The starting design was an antibody Fv, a paired heavy-chain and light-chain variable domain, modelled against a DUF4258 domain-containing protein from a Candidatus Pacearchaeota archaeon. The target sequence may be a single domain of that protein. All structures and effects described here were predicted by computation, and none was checked by experiment.

Target: MKIILTQHVKEQMEERGISEDEIINTIKYPENTRKIDELYYAQKKTAQGTIEVVYEKQSYIKVITVYPL

Starting design: VH: QVQLQESGPGLVKPSETLSLTCTVSGGSISGHPWSWIRQPPGKGLEWIGYILNVEYAKYNPSLKSRVTISVDTAKNQFSLNLNSVTAADTAVYYCARLDVRVNRSGSDTFVMDVWGQGTPVTVSS VL: DIVMTQSPLSLPVTPGEPASMSCRSSQSLLDSDGNTYLDWYLQKPGQSPQLLIYLVSNRASGVSDRFSGSGSGTNFTLKISRVEAEDVGVYYCMQILRLPRTFGPGTKVDIK

Residues are numbered sequentially along each chain, not by a standard antibody scheme.

The Fv sat over target residues K35 to L39, where a strand turns through an acidic loop, D37 and E38, into another strand. In heavy-chain CDR-H3, V100, D108 and F110 lay against target I36, while D108, T109 and F110 hydrogen-bonded to target D37. The backbone of heavy-chain D108 also paired with that of target K35.

In CDR-H2, heavy-chain Y50 hydrogen-bonded to target E38, and heavy-chain E55 rested on target H8 in a helix. Heavy-chain Y56 covered target L39, E56 and I64 and hydrogen-bonded to that E56, which also formed a salt bridge with heavy-chain K58. Light-chain D31 and D33 paired with target K35, light-chain Y37 lay against target D37, and light-chain R101 formed salt bridges with target D37 and E38.

Each step made a substitution in the working design, the best one found up to that point, and was judged against it.

## Step 1: heavy-chain G106→L

With heavy-chain G106→L in CDR-H3, computed binding stayed about the same. The glycine had only grazed target K35, and the leucine found no lasting contact. Elsewhere, heavy-chain E55 gained hydrogen bonds to target T6 and the backbone of target H8, without a net benefit. A larger hydrophobic side chain probably offered little where it had no surface to cover. Glycine was retained.

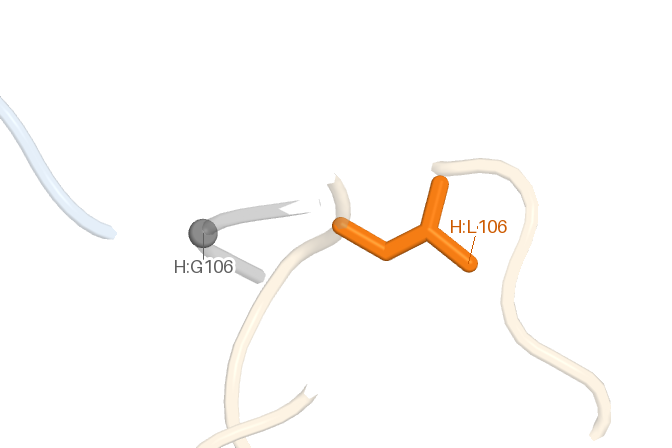
Heavy-chain G106→L, with the old binder laid onto the new pose and no target residue near enough to draw; close-ups show the old side chain in gray, the new one in orange and target residues in blue. The close-ups each come from a single predicted structure, whose polar contacts are dashed; only those that persist from model to model count as bonds in the text.

## Step 2: heavy-chain V102→T

Heavy-chain V102→T, also in CDR-H3, was predicted to improve binding. Neither residue made steady contact with the target, and heavy-chain D108 lost its backbone hydrogen bond to target K35, so the contacts do not explain the gain. Threonine keeps the branched shape of valine but replaces a methyl group with a hydroxyl, which may have suited the loop's conformation or its exposure to water. T102 entered the working design.

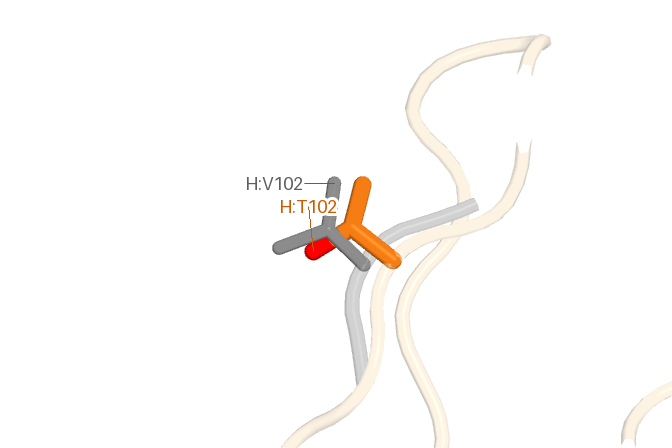
Heavy-chain V102→T, with no target residue close enough to be drawn.

## Step 3: heavy-chain D108→Y

Predicted affinity fell sharply with heavy-chain D108→Y. The aspartate in CDR-H3 had rested against target I36, whereas the tyrosine variant could not be placed on the target with confidence. An aromatic ring might seem a good partner for isoleucine, but it needs much more room. The substitution also removed a negative charge near the basic target residues R34 and K35. Either change could have contributed, and D108 stayed.

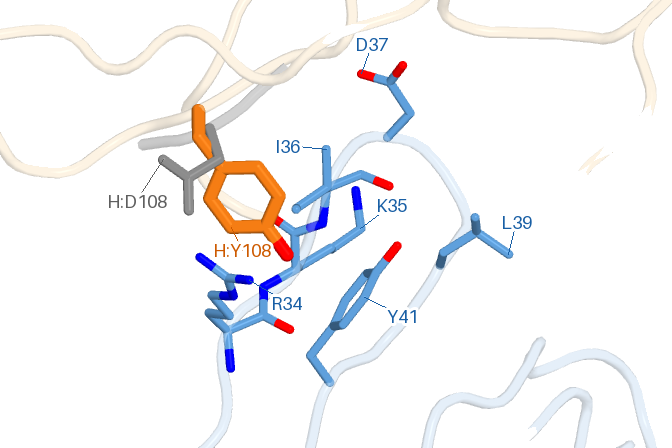
Heavy-chain D108→Y, laid onto the earlier design's pose beside target R34, K35, I36, D37, L39 and Y41.

## Step 4: light-chain D31→Y

The light-chain D31→Y variant was expected to be a much weaker binder. In CDR-L1, the aspartate had formed a salt bridge with target K35; with tyrosine, no reliable bound arrangement emerged. A neutral, bulky ring cannot balance the charge of lysine as a carboxylate does, and neighbouring light-chain D33 was apparently not enough by itself. The substitution was discarded.

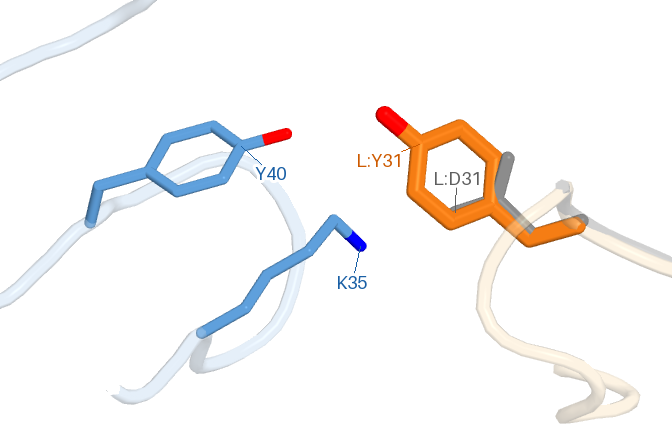
Light-chain D31→Y, overlaid on the earlier design's pose with target K35 and Y40.

## Step 5: light-chain Y37→E

Computed binding went down with light-chain Y37→E. In the working design, this CDR-L1 tyrosine hydrogen-bonded to target K35. Glutamate could in principle have paired with that lysine, but it ended up close to target D37, a residue of the same charge. The lost hydrogen bond and the likely repulsion appeared to outweigh a new hydrogen bond between heavy-chain Y56 and target E38. A charged substitution has to suit all of its neighbours, and here the neutral tyrosine was kept.

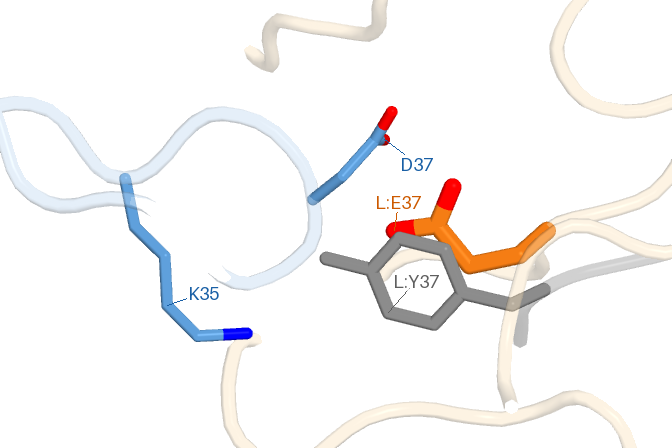
Light-chain Y37→E, shown with target K35 and D37.

## Step 6: light-chain R101→N

Light-chain R101→N was predicted to impair binding severely. The CDR-L3 arginine had formed salt bridges with target D37 and E38, and the asparagine variant had no dependable pose. Arginine is long and spreads its positive charge over a broad group, which lets it serve adjacent carboxylates. Asparagine is shorter and neutral, so it probably left the acidic loop without its countercharge. R101 remained.

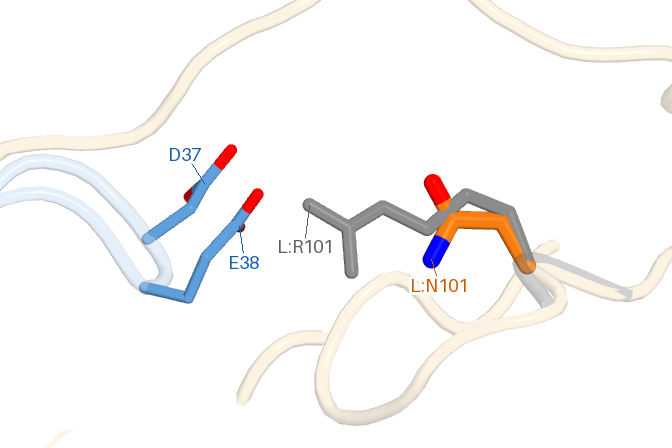
Light-chain R101→N, placed on the earlier design's pose next to target D37 and E38.

## Step 7: heavy-chain Y50→V

Heavy-chain Y50→V brought a large fall in predicted affinity. The tyrosine in CDR-H2 had hydrogen-bonded to target E38, while the valine variant gave no trustworthy model of the complex. Valine has neither the reach of tyrosine nor a side-chain hydrogen-bond donor, which suggested that the glutamate had lost an important partner. The working design kept Y50.

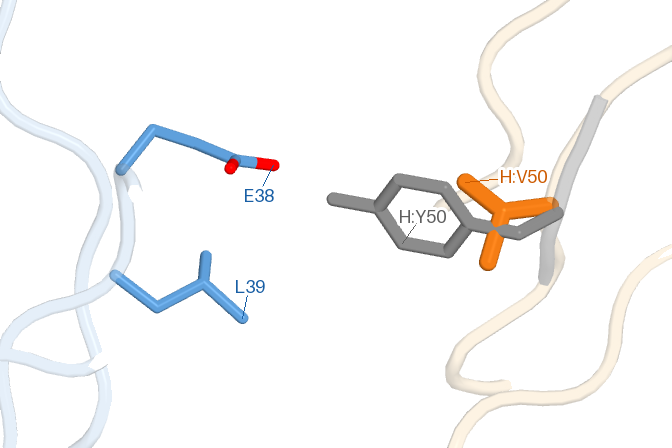
Heavy-chain Y50→V, superimposed on the earlier design's pose with target E38 and L39.

## Step 8: heavy-chain Y56→F

Computed binding went up with heavy-chain Y56→F. The CDR-H2 tyrosine had lain against target L39, E56 and I64, with a hydrogen bond to target E56. Phenylalanine gave up that bond, kept the packing and extended it to target E38. Next door, heavy-chain E55 now rested against target K62, gaining a salt bridge and a backbone hydrogen bond there, although light-chain I96 lost touch with target D37.

The ring therefore seemed to matter more than the hydroxyl. A fully nonpolar side chain may have settled better on the leucine and isoleucine, letting the loop approach target K62. F56 was carried forward.

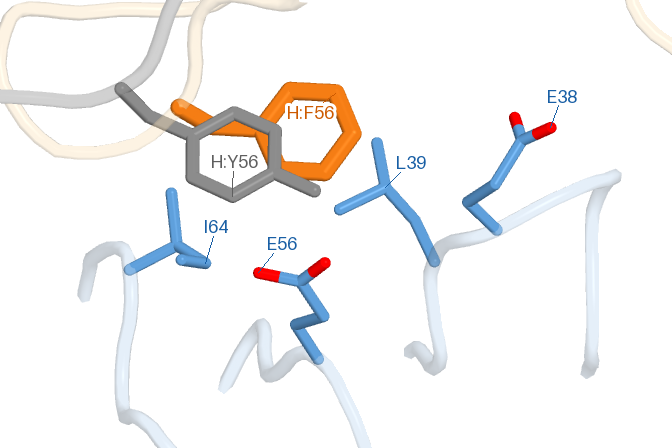
Heavy-chain Y56→F among target E38, L39, E56 and I64.

## Step 9: heavy-chain V54→K

With heavy-chain V54→K, the Fv was expected to be a far weaker binder. The CDR-H2 valine had leaned on target H8, but lysine made no steady contact. Adjacent heavy-chain E55 also lost its salt bridge with target K62 and its packing against target K62 and I64. A long, positively charged side chain may have unsettled this part of the loop, perhaps by competing for the neighbouring glutamate. Valine was kept.

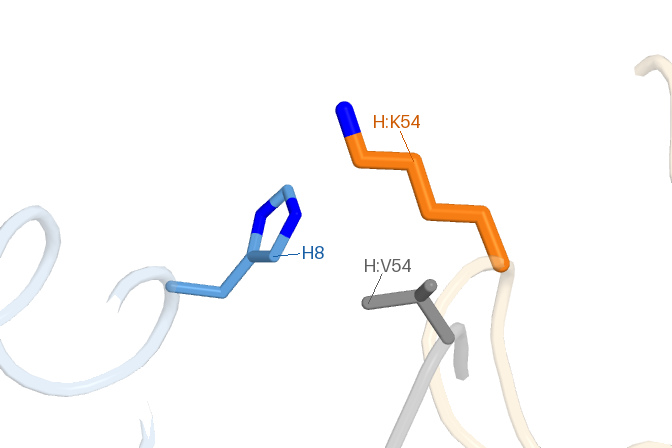
Heavy-chain V54→K beside target H8.

## Step 10: heavy-chain D108→Y

Heavy-chain D108→Y, now made in the working design carrying F56, again sent computed binding steeply down. By this stage the aspartate formed a salt bridge with target R34 as well as touching target I36. The tyrosine variant once more lacked a credible pose. The salt bridge added support for a role of charge, though bulk could not be ruled out as the cause. D108 was retained.

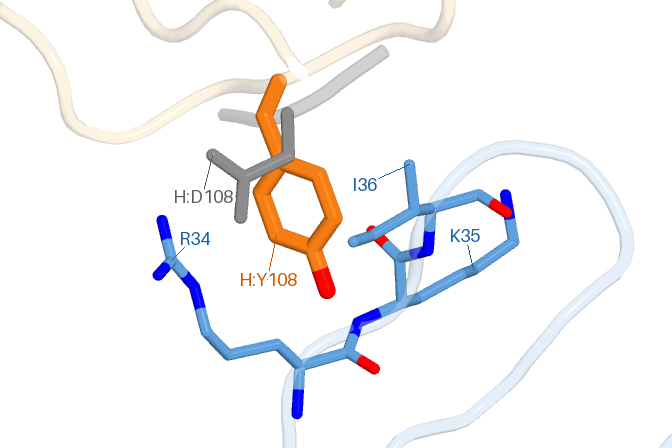
Heavy-chain D108→Y, laid onto the earlier design's pose with target R34, K35 and I36.

## Step 11: heavy-chain V100→I

Predicted affinity fell markedly with heavy-chain V100→I in CDR-H3. Both side chains lay against target I36, so the local contact survived. The losses appeared in CDR-H2, where heavy-chain E55 gave up its packing, salt bridge and backbone hydrogen bond with target K62. One interpretation is that the extra methylene group shifted the Fv in an already snug fit, with consequences at a distance. This chemically conservative substitution was not adopted.

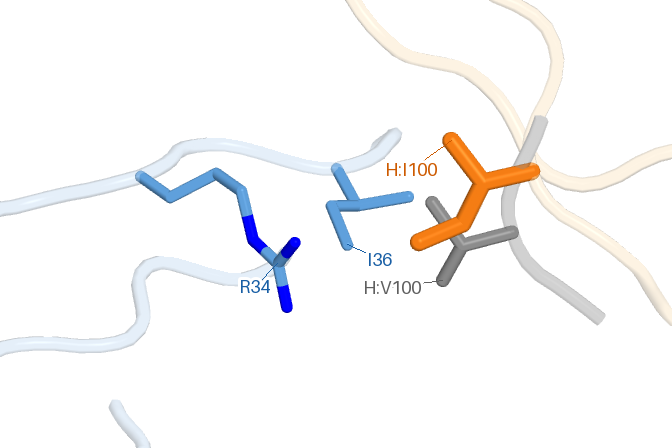
Heavy-chain V100→I, shown with target R34 and I36.

## Step 12: heavy-chain Y50→W

Heavy-chain Y50→W was predicted to impair binding greatly. The tyrosine had hydrogen-bonded to target E38, and the tryptophan variant could not be positioned reliably. Tryptophan is aromatic and can donate a hydrogen bond, but it is wider and its donor sits elsewhere on the ring system. Together with the valine result, this suggested a need for the particular shape of tyrosine and the placement of its hydroxyl. Y50 stayed.

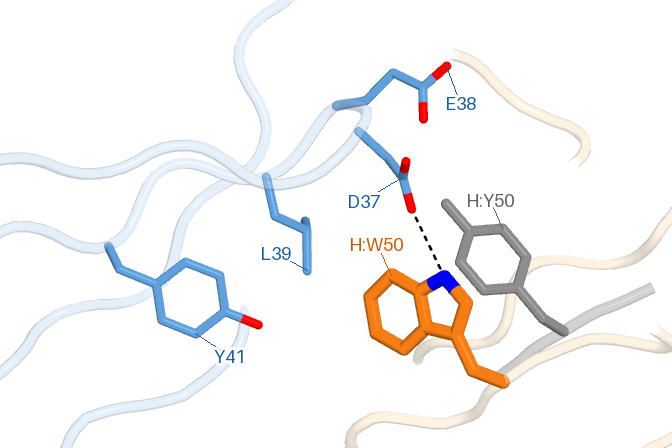
Heavy-chain Y50→W with target D37, E38, L39 and Y41.

## Step 13: light-chain L99→N

Predicted affinity rose with light-chain L99→N in CDR-L3. Leucine had simply pressed against target E38, whereas asparagine hydrogen-bonded to it. Light-chain D33 also gained packing against target K35, and light-chain Y37 against target D37. A carboxylate shielded from water benefits from hydrogen-bond donors, and the amide probably supplied one at little change in size. N99 joined the working design.

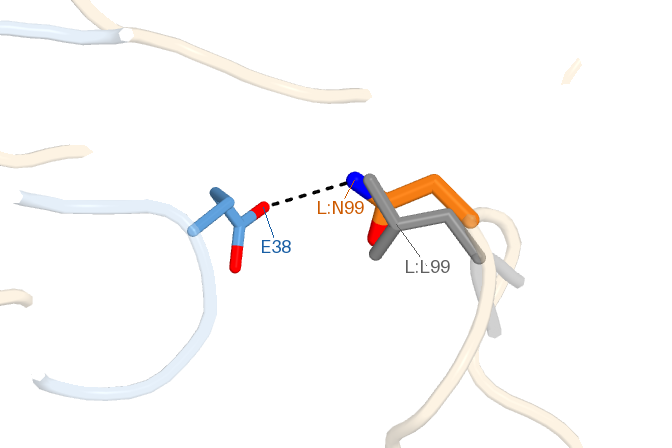
Light-chain L99→N next to target E38.

## Step 14: light-chain R101→N

When light-chain R101→N was made alongside N99, computed binding again went far down. The arginine had still formed salt bridges with target D37 and E38, and without it the bound arrangement was uncertain. The added donor at light-chain position 99 apparently could not stand in for a positive charge. Arginine was kept.

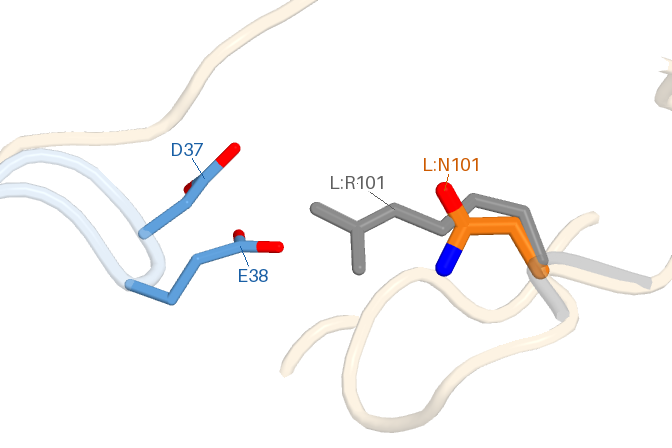
Light-chain R101→N, overlaid on the earlier design's pose with target D37 and E38.

## Step 15: heavy-chain V54→K

Heavy-chain V54→K, repeated in the N99 background, was again expected to give a much weaker binder. This time lysine preserved the valine's contact with target H8, and heavy-chain D108 gained packing against target R34. However, heavy-chain E55 lost its hydrogen bond and packing with target T6, along with its backbone hydrogen bond to target K62. The common feature of both lysine variants was disruption of heavy-chain E55, making that a likelier cause than loss of the histidine contact. V54 remained.

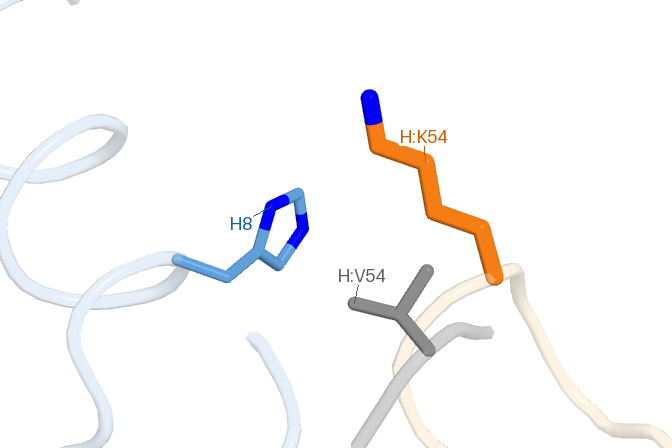
Heavy-chain V54→K and target H8.

## Step 16: heavy-chain S30→D

Heavy-chain S30→D in CDR-H1 left predicted affinity essentially unchanged. Neither serine nor aspartate made persistent contact with the target, so the added charge presumably had nothing to attract or repel. The working design kept serine.

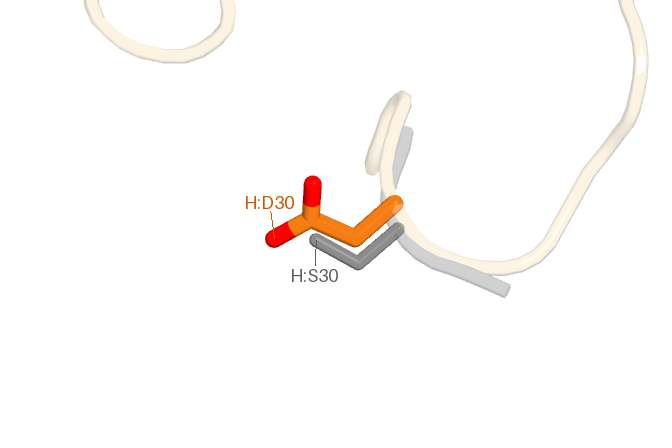
Heavy-chain S30→D, with no target residue near enough to appear.

## The resulting design

The best design combined heavy-chain V102→T + heavy-chain Y56→F + light-chain L99→N. It was expected to be a much stronger binder than the starting Fv, and its interface was modelled with confidence.

Final design: VH: QVQLQESGPGLVKPSETLSLTCTVSGGSISGHPWSWIRQPPGKGLEWIGYILNVEFAKYNPSLKSRVTISVDTAKNQFSLNLNSVTAADTAVYYCARLDVRTNRSGSDTFVMDVWGQGTPVTVSS VL: DIVMTQSPLSLPVTPGEPASMSCRSSQSLLDSDGNTYLDWYLQKPGQSPQLLIYLVSNRASGVSDRFSGSGSGTNFTLKISRVEAEDVGVYYCMQILRNPRTFGPGTKVDIK

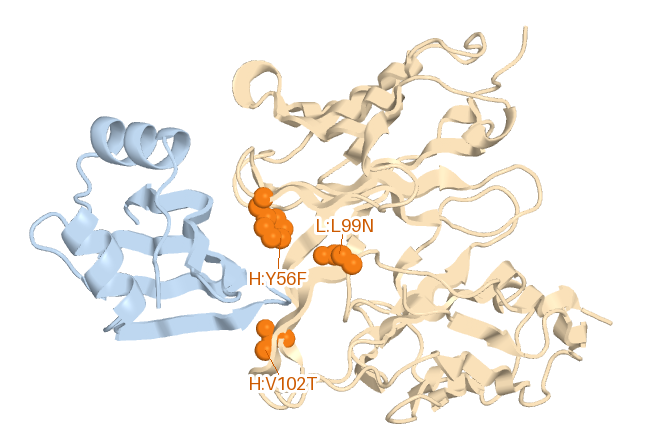
The whole final complex, with the target in pale blue, the binder in pale orange and the side chains that differ from the start as orange spheres.

## What this target wants from a binder

The predictions favored charge pairing along the target's strand and acidic loop. Target D37 and E38 were best served by a long positive side chain at light-chain R101, with neutral hydrogen-bonding partners at heavy-chain Y50 and light-chain N99. Target K35 and R34 suited aspartates, at light-chain D31 and heavy-chain D108 respectively. Between the basic and acidic residues, neutral light-chain Y37 was preferred to another acid.

On the hydrophobic surfaces, the models favored close fit: valine at heavy-chain 100 against target I36, and phenylalanine at heavy-chain 56 over target L39 and I64. Compact heavy-chain V54 beside target H8 appeared to help preserve the contacts of heavy-chain E55 with target T6 and K62. Heavy-chain K58, T109 and F110 and light-chain D33 also contributed contacts, but were never varied. Threonine was favored at heavy-chain 102 for reasons the contacts did not reveal.

The predictions argued against removing salt-bridge partners, placing an acid near target D37, introducing lysine at heavy-chain 54, enlarging heavy-chain V100, or exchanging heavy-chain Y50 for a smaller or larger side chain.